Substitutions in a nanobody against a Bacteroides DUF6731 protein

The starting design is a nanobody modelled against a helix and the adjoining loops and strands of a Bacteroides DUF6731 family protein, possibly a single domain of it.

Target: MVNKKVTCYSVNIPESMDFVQLLLDNEESSLKPFVLDQYRTIELKYTQIQKNGSIVGLFVTTSRKNIPPAHKPGNGDDYTALPLDDGQGLAYPNVFLYDPQFKVLYLETNRMGVSPSKICAYFEARAIRDSIPTFWIEISPLLKKRRMKELKTW

Starting nanobody: QVQLVESGGGLVQAGGSLRLSCAASGNTSGILGAGWYRQTPGSQRELVATIINFDGSDAGNTNYVDSVKGRFTISGDNAKNTVYLQMSSLKPEDTAVYYCNLLKKIPGRREFYEYWGQGTQVTVSS

Backbone model:
């Protein structure tokens, strides 16, 4: 059983806009992967509203940089490249929960995944692509970090 | 301060092609994306295409209004600070003044800063 570290952030966007709607938007243009750089993409996936009104979902970062080799312990220097096709990479998820009552994002810590700044970049990119120049987003750490109880896998 | 210059417009017969260019000069740091818009007299300026991710990877996300999908392609050249609109299979209803814009994010500011060109006329004859 593995405890996952979760960090809490406040989310601020224009008062006329609704972050719940941004998270639940399943339109084709809103679901396109965001190409972060030559090696990485970010996707927002599987968002669901819970009975208590919170939103759960997944940010998935796919990376083709620094792919580790395969190795069987005890086999000396037998290291082999992972058999990835062009365009494939290793996927690094961050599970999240958003509480719209307090506008708090609980984000699973994963160093290979997204940071708050990358989440801001993702939504800023959607706003530019959708021609919404009045959009802005700030995601700021809360003063005290809390360890979340183990989240069920999906 | 960013200045934008569009070029490449003109008169073309239906079915023809044009390539519009939008060259940016001045303080181009912090540019996040660009777009092409078009306007006919008496109407509001409408979106044609957008592109994001102007960093050195040249990878980016694009979006198009439905009426130009499959006919127009937006692209960028970060080394030249230039955005292009390749227009193919042109129709008379594509006749308009075409404007590019750029969106810039300045640290510590919430909203994007918009910069607009002066426009270039595209006329498609039947």
């Amino acid at each position: 059983m593995v405890n996952k570290k979760v960090t809490c952030y406040s989310v601020n966007i224009p008062e006329s806009m609704d972050f719940v709607q941004l998270l639940l938007d399943n339109e084709e243009s809103s679901l396109k992967p965001f190409v972060l750089d030559q090696y990485r993409t970010i996707e927002l996936k599987y968002t669901q509203i819970q009975k208590n009104g919170s939103i759960v979902g997944l940010f998935v970062t796919t990376s083709r940089k620094n792919i580790p080799p395969a190795h069987k312990p005890g086999n000396g220097d037998d290291y082999t490249a992972l058999p990835l096709d062009d365009g494939q990479g290793l996927a690094y998820p961050n599970v999240f929960l958003y509480d719209p009552q307090f506008k708090v994002l609980y984000l699973e810590t994963n160093r290979m995944g997204v940071s708050p700044s990358k989440i801001c970049a993702y939504f800023e990119a959607r706003a530019i692509r959708d021609s919404i120049p009045t959009f802005w987003i700030e995601i700021s750490p809360l003063l005290k970090k809390r360890r979340m109880k183990e989240l069920k896998t999906w | 301060q960013v200045q934008l210059v569009e070029s490449g417009g003109g008169l073309v017969q239906a079915g023809g092609s044009l390539r519009l260019s939008c060259a940016a000069s001045g303080n181009t740091s912090g540019i996040l994306g660009a777009g092409w818009y078009r306007q006919t007299p008496g109407s509001q300026r409408e979106l044609v295409a957008t592109i994001i991710n102007f960093d050195g990877s040249d990878a980016g996300n694009t979006n198009y209004v439905d009426s130009v999908k499959g006919r127009f392609t937006i692209s960028g050249d970060n080394a030249k600070n230039t955005v292009y609109l390749q227009m193919s299979s042109l129709k008379p209803e594509d006749t308009a003044v075409y404007y590019c814009n750029l969106l810039k994010k300045i640290p510590g500011r919430r909203e994007f800063y918009e910069y607009w060109g002066q426009g270039t006329q595209v006329t498609v004859s039947s």

Residues are numbered sequentially along each chain, not by an antibody scheme. All three binder CDR loops meet the target's helical Ile128. CDR2 also reaches the strand at target Phe34 and Val35, CDR3 extends over target Pro133, Trp136 and Glu138, and the framework hydrogen-bonds to target Lys32, Arg129 and Ser131.

Every structure and outcome here is computed, not measured in a laboratory. Each design is compared with the template, the best design so far.

1. What does leucine in place of Lys105 do? This binder CDR3 lysine only grazes target Glu124. Prediction: The design scores far below the template and has no reliable docked position. Losing a positive charge beside the glutamate may matter more than the faint contact suggests.

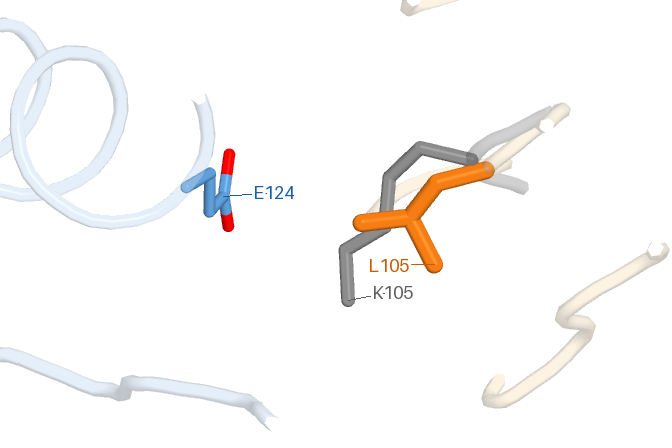
Leucine in place of Lys105, overlaid on the template's pose near target Glu124, with the old side chain gray, the new one orange and target residues blue. Only one of the repeated predictions is pictured each time, with dashes for its possible hydrogen bonds; some don't hold up in repeat predictions, and the text doesn't count them.

2. How does CDR2 take tyrosine in place of Asp55 and glycine in place of Ser57? The aspartate has no consistent target contact, and the serine brushes target Gln38. Prediction: The effect is negative, and the model cannot place the binder with confidence. The loop's shape may be disturbed, by either substitution or both.

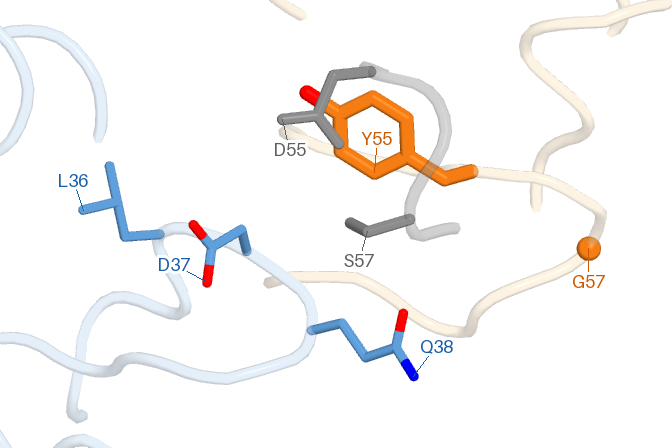
Tyrosine in place of Asp55 and glycine in place of Ser57, overlaid on the template's pose near target Leu36, Asp37 and Gln38.

3. What follows from valine in place of Ile52, a CDR2 residue resting on target Phe34, Ala125 and Ile128? Prediction: The design comes out ahead and becomes the template. Valine keeps Ala125 and Ile128 but leaves Phe34, while binder Asp58 now meets target Val35. One carbon fewer may let the loop settle more comfortably.

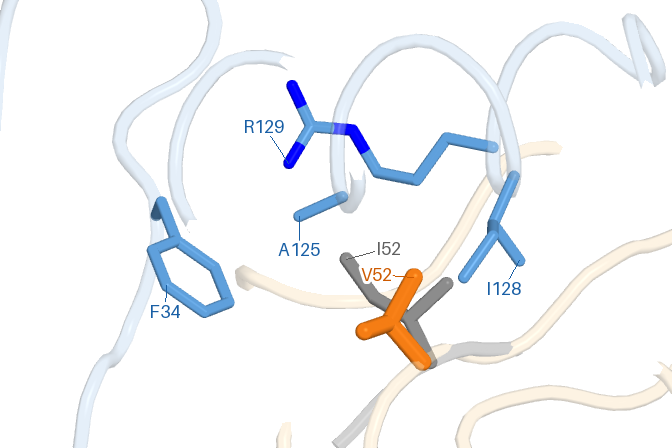
Valine in place of Ile52, with target Phe34, Ala125, Ile128 and Arg129.

4. What about tryptophan in place of Val52, with valine in place of Arg110? Val52 sits on target Ala125 and Ile128; CDR3's Arg110 lies against target Trp136 and Glu138, forming a salt bridge with the latter. Prediction: Binding is predicted to be much worse, with no dependable pose. Crowding at the helix, the missing charge pair, or both could be responsible.

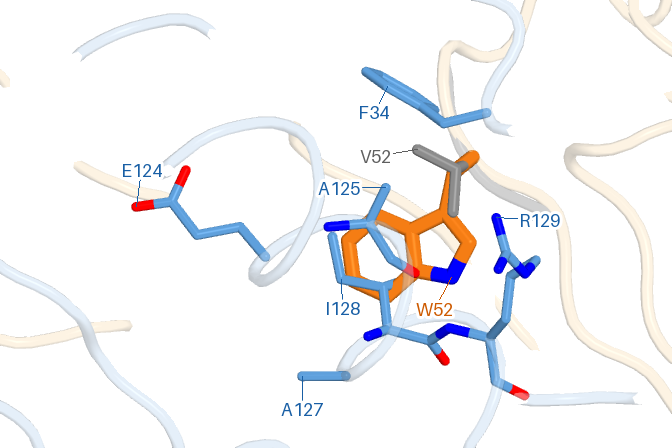
Tryptophan in place of Val52, overlaid on the template's pose near target Phe34, Ala125 and Ile128.

5. How do isoleucine in place of Ala59 and alanine in place of Glu114 fare? CDR2's Ala59 skims target Lys32, and CDR3's Glu114 leans on target Pro133. Prediction: The design falls behind. The pose shifts, Ile59 reaches target Val35 and Gln38, and binder Phe54 gains target Phe34, Leu36 and Ala121. However, Ala114 has no stable contact, and binder Asp58, Asn63 and Arg110 each lose an interaction. The losses apparently outweigh the new packing.

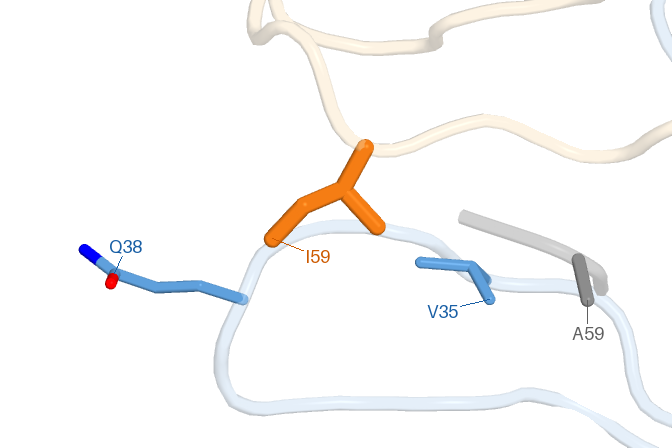
Isoleucine in place of Ala59, with target Val35 and Gln38 and the old binder overlaid on the new pose.

6. What comes of tyrosine in place of Leu32 and alanine in place of Arg110? CDR1's Leu32 now only brushes target Ile128, while Arg110 holds target Trp136 and Glu138. Prediction: The effect is strongly negative, and the docking becomes uncertain. Removing Arg110 is a plausible cause, but again it is not the only substitution.

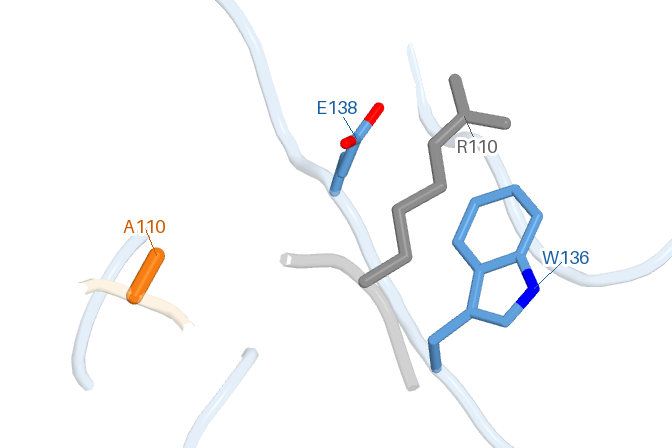
Alanine in place of Arg110, overlaid on the template's pose near target Trp136 and Glu138.

7. What does arginine in place of Leu32 do to this CDR1 position at the edge of target Ile128? Prediction: The design scores above the template and replaces it. Arg32 forms a salt bridge with target Glu124, although binder Glu111 loses its packing against target Trp136. A long, positive side chain seems to suit this acidic spot.

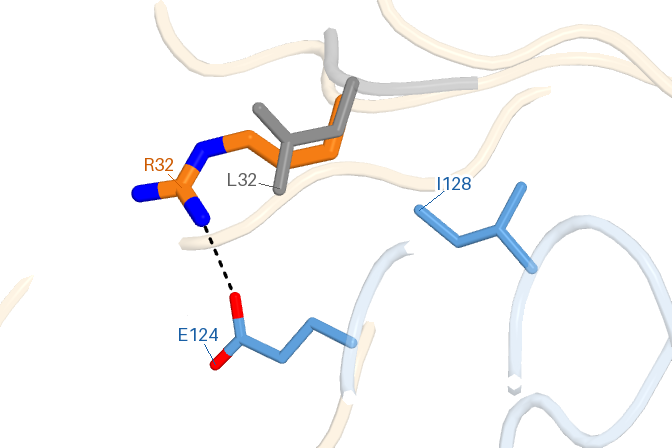
Arginine in place of Leu32, with target Glu124 and Ile128.

8. Does asparagine in place of Gly30, a CDR1 residue without lasting target contact, matter? Prediction: The design is about level with the template, which stays. Asn30 finds no partner either, probably explaining the tolerance, though binder Asn53 loses its hydrogen bond to the backbone of target Val35.

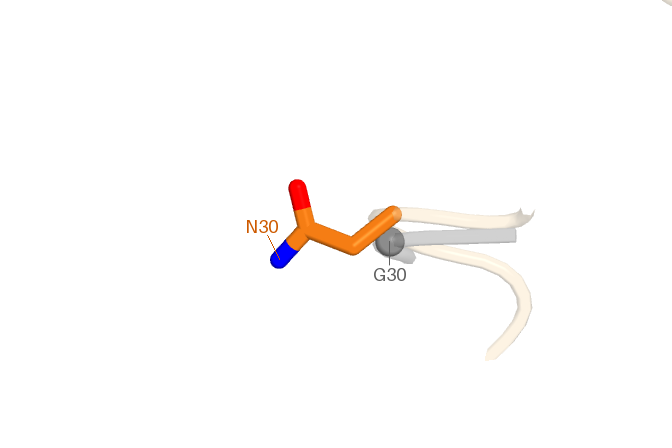
Asparagine in place of Gly30, with no target residue close enough to draw.

9. What happens with leucine in place of Phe112, which spans target Glu124, Ile128 and Pro133 from CDR3? Prediction: Little changes, and the template is kept. Leucine retains Glu124 and Ile128 but not Pro133. Binder Asn53's bond to target Val35 goes, as does a salt bridge that binder Lys105 makes with Glu124 in the template. Hydrophobic cover of the helix may suffice here.

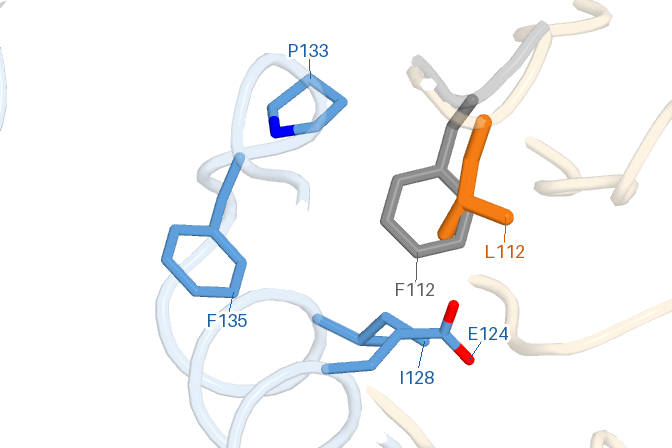
Leucine in place of Phe112, with target Glu124, Ile128, Pro133 and Phe135.

10. How does tryptophan in place of Glu114, the CDR3 residue against target Pro133, turn out? Prediction: The design comes out far behind. Tryptophan still touches Pro133, but binder Phe112 no longer does. The large ring may displace its neighbor, though that lost contact alone hardly explains so large a drop.

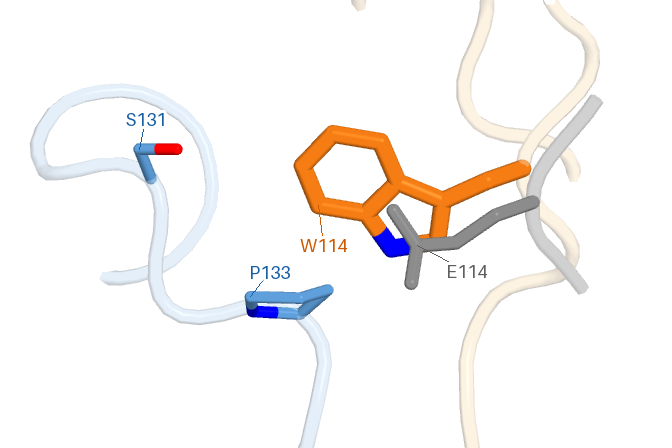
Tryptophan in place of Glu114, with target Ser131 and Pro133.

11. What is the effect of tyrosine in place of Asp58 and proline in place of Glu111? CDR2's Asp58 now lacks a regular partner, and CDR3's Glu111 grazes target Thr134 and Trp136. Prediction: It is positive, and both substitutions enter the template. Tyr58 makes no consistent contact, Pro111 lies against Trp136, and binder Phe54 gains target Phe34, Leu36 and Ala121. Binder Asn53 loses its bond to target Val35, and Arg110 its packing on target Glu138. The added nonpolar contact may help, but neither substitution can be credited alone.

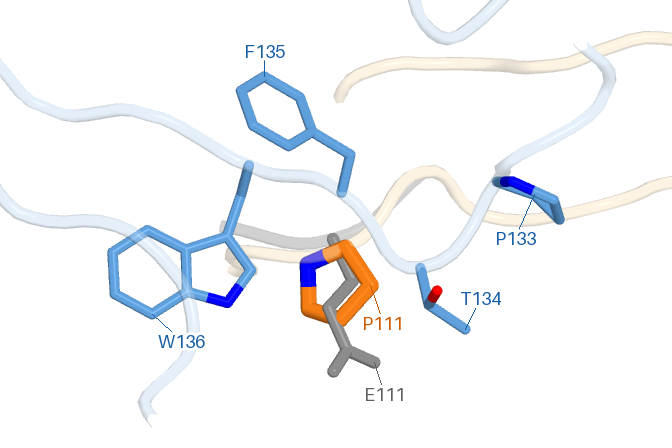
Proline in place of Glu111, with target Pro133, Thr134, Phe135 and Trp136.

12. What does serine in place of Gly33 bring? This CDR1 glycine lies just within reach of target Ile128. Prediction: The design scores far below the template. Ser33 and binder Thr50 now press on Ile128, but binder Tyr37 and Leu47 lose target Ser131, and Thr50 loses its hydrogen bond to the backbone of target Arg129. Even a small side chain seems to wedge the framework away.

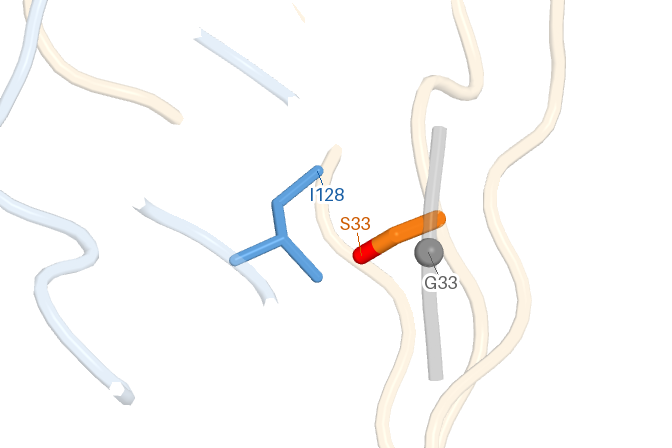
Serine in place of Gly33, with target Ile128.

13. How does lysine in place of Pro111, CDR3's contact with target Trp136, compare? Prediction: The result is essentially a tie, so proline stays. Lysine only skims Trp136, and binder Phe112 loses a backbone hydrogen bond with target Pro133, while Arg110 regains packing on target Glu138. These changes may offset each other.

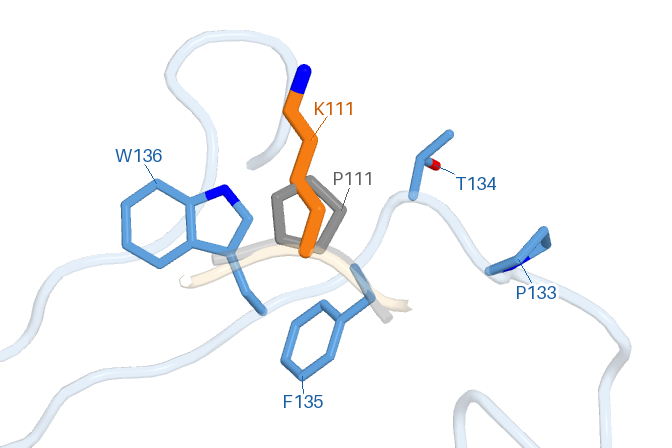
Lysine in place of Pro111, with target Pro133, Thr134, Phe135 and Trp136.

14. What results from isoleucine in place of Leu103, which touches target Ile128 and Pro133 from CDR3? Prediction: The design is predicted to bind worse. Isoleucine keeps only Ile128, perhaps because branching nearer the backbone limits its reach toward Pro133.

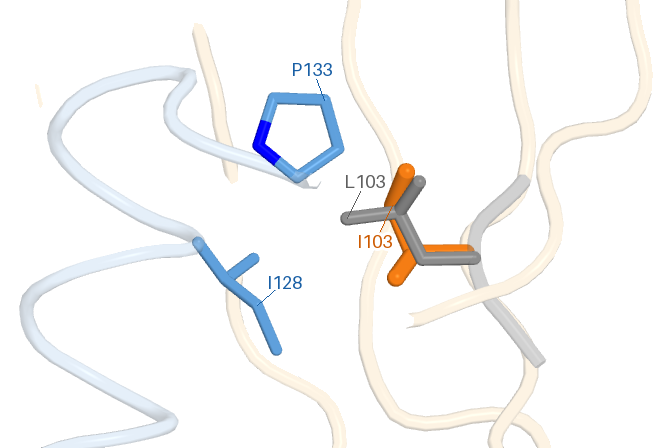
Isoleucine in place of Leu103, with target Ile128 and Pro133.

15. And methionine in place of Leu103, against the same two target residues? Prediction: The design roughly matches the template, and leucine is retained. Flexible methionine touches both Ile128 and Pro133, supporting the idea that spanning them matters.

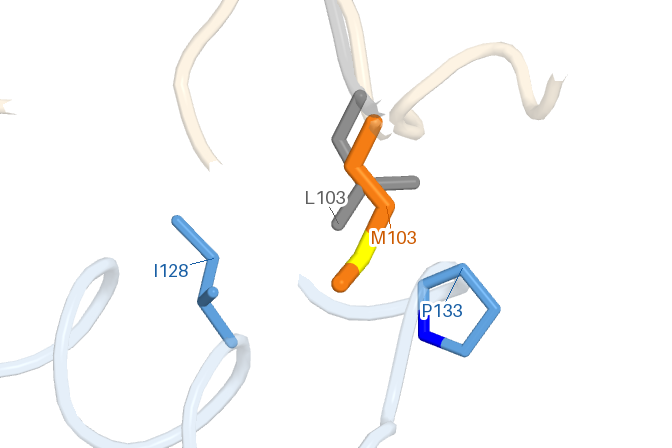
Methionine in place of Leu103, with target Ile128 and Pro133.

16. What does asparagine in place of Ile51 do, where CDR2 makes only slight contact with target Ile128? Prediction: The effect is negative. That contact stays slight, but binder Phe54 loses target Leu36, and binder Asn63 loses a hydrogen bond to target Lys32. Isoleucine may support the loop from within, a job poorly suited to polar asparagine.

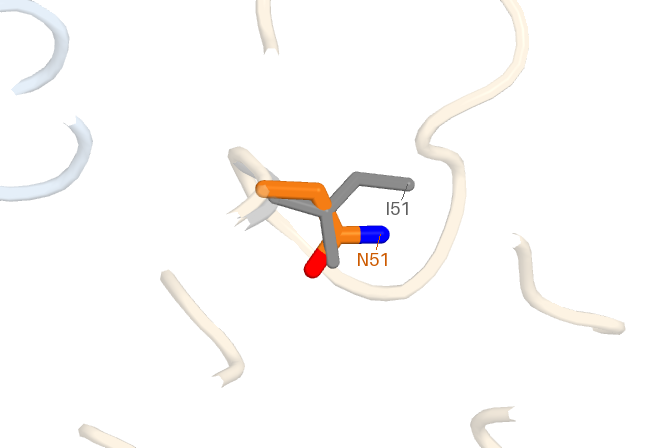
Asparagine in place of Ile51, with no target residue close enough to draw.

The best overall is design 11, carrying Arg32, Val52, Tyr58 and Pro111. It scores far above the starting design, and its interface is predicted with confidence.

Final nanobody: QVQLVESGGGLVQAGGSLRLSCAASGNTSGIRGAGWYRQTPGSQRELVATIVNFDGSYAGNTNYVDSVKGRFTISGDNAKNTVYLQMSSLKPEDTAVYYCNLLKKIPGRRPFYEYWGQGTQVTVSS

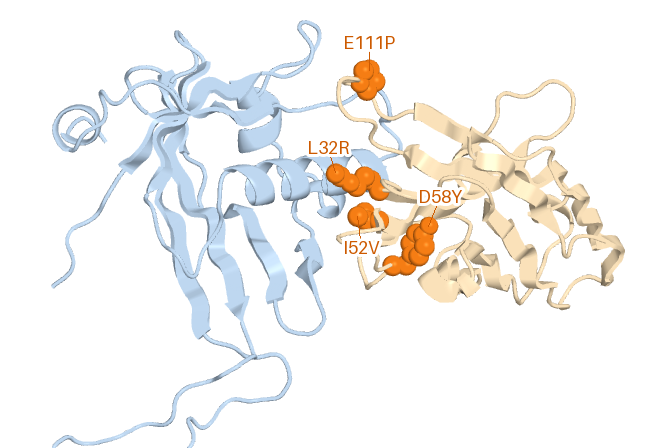
The final complex, with the target pale blue, the binder pale orange and side chains that differ from the start as orange spheres.

The predictions favor a hydrophobic center over target Ala125, Ile128 and Pro133: compact valine at binder position 52, leucine or methionine at 103, and phenylalanine or leucine at 112. Binder Phe54 extends this cover to target Phe34, Leu36 and Ala121. At the rim they favor positive charges, with binder Arg32 and Lys105 facing target Glu124 and probably Arg110 facing target Glu138, though Arg110 is never replaced alone. Binder positions 30 and 111 tolerate the alternatives tried.

They also favor preserving the hydrogen bonds from binder Tyr37, Thr50 and Asn63 to target Ser131, Arg129 and Lys32, and keeping glycine at binder position 33, where there seems to be little room. The binder substitutions they weigh against are serine at 33, asparagine at 51, isoleucine at 103, leucine at 105 and tryptophan at 114.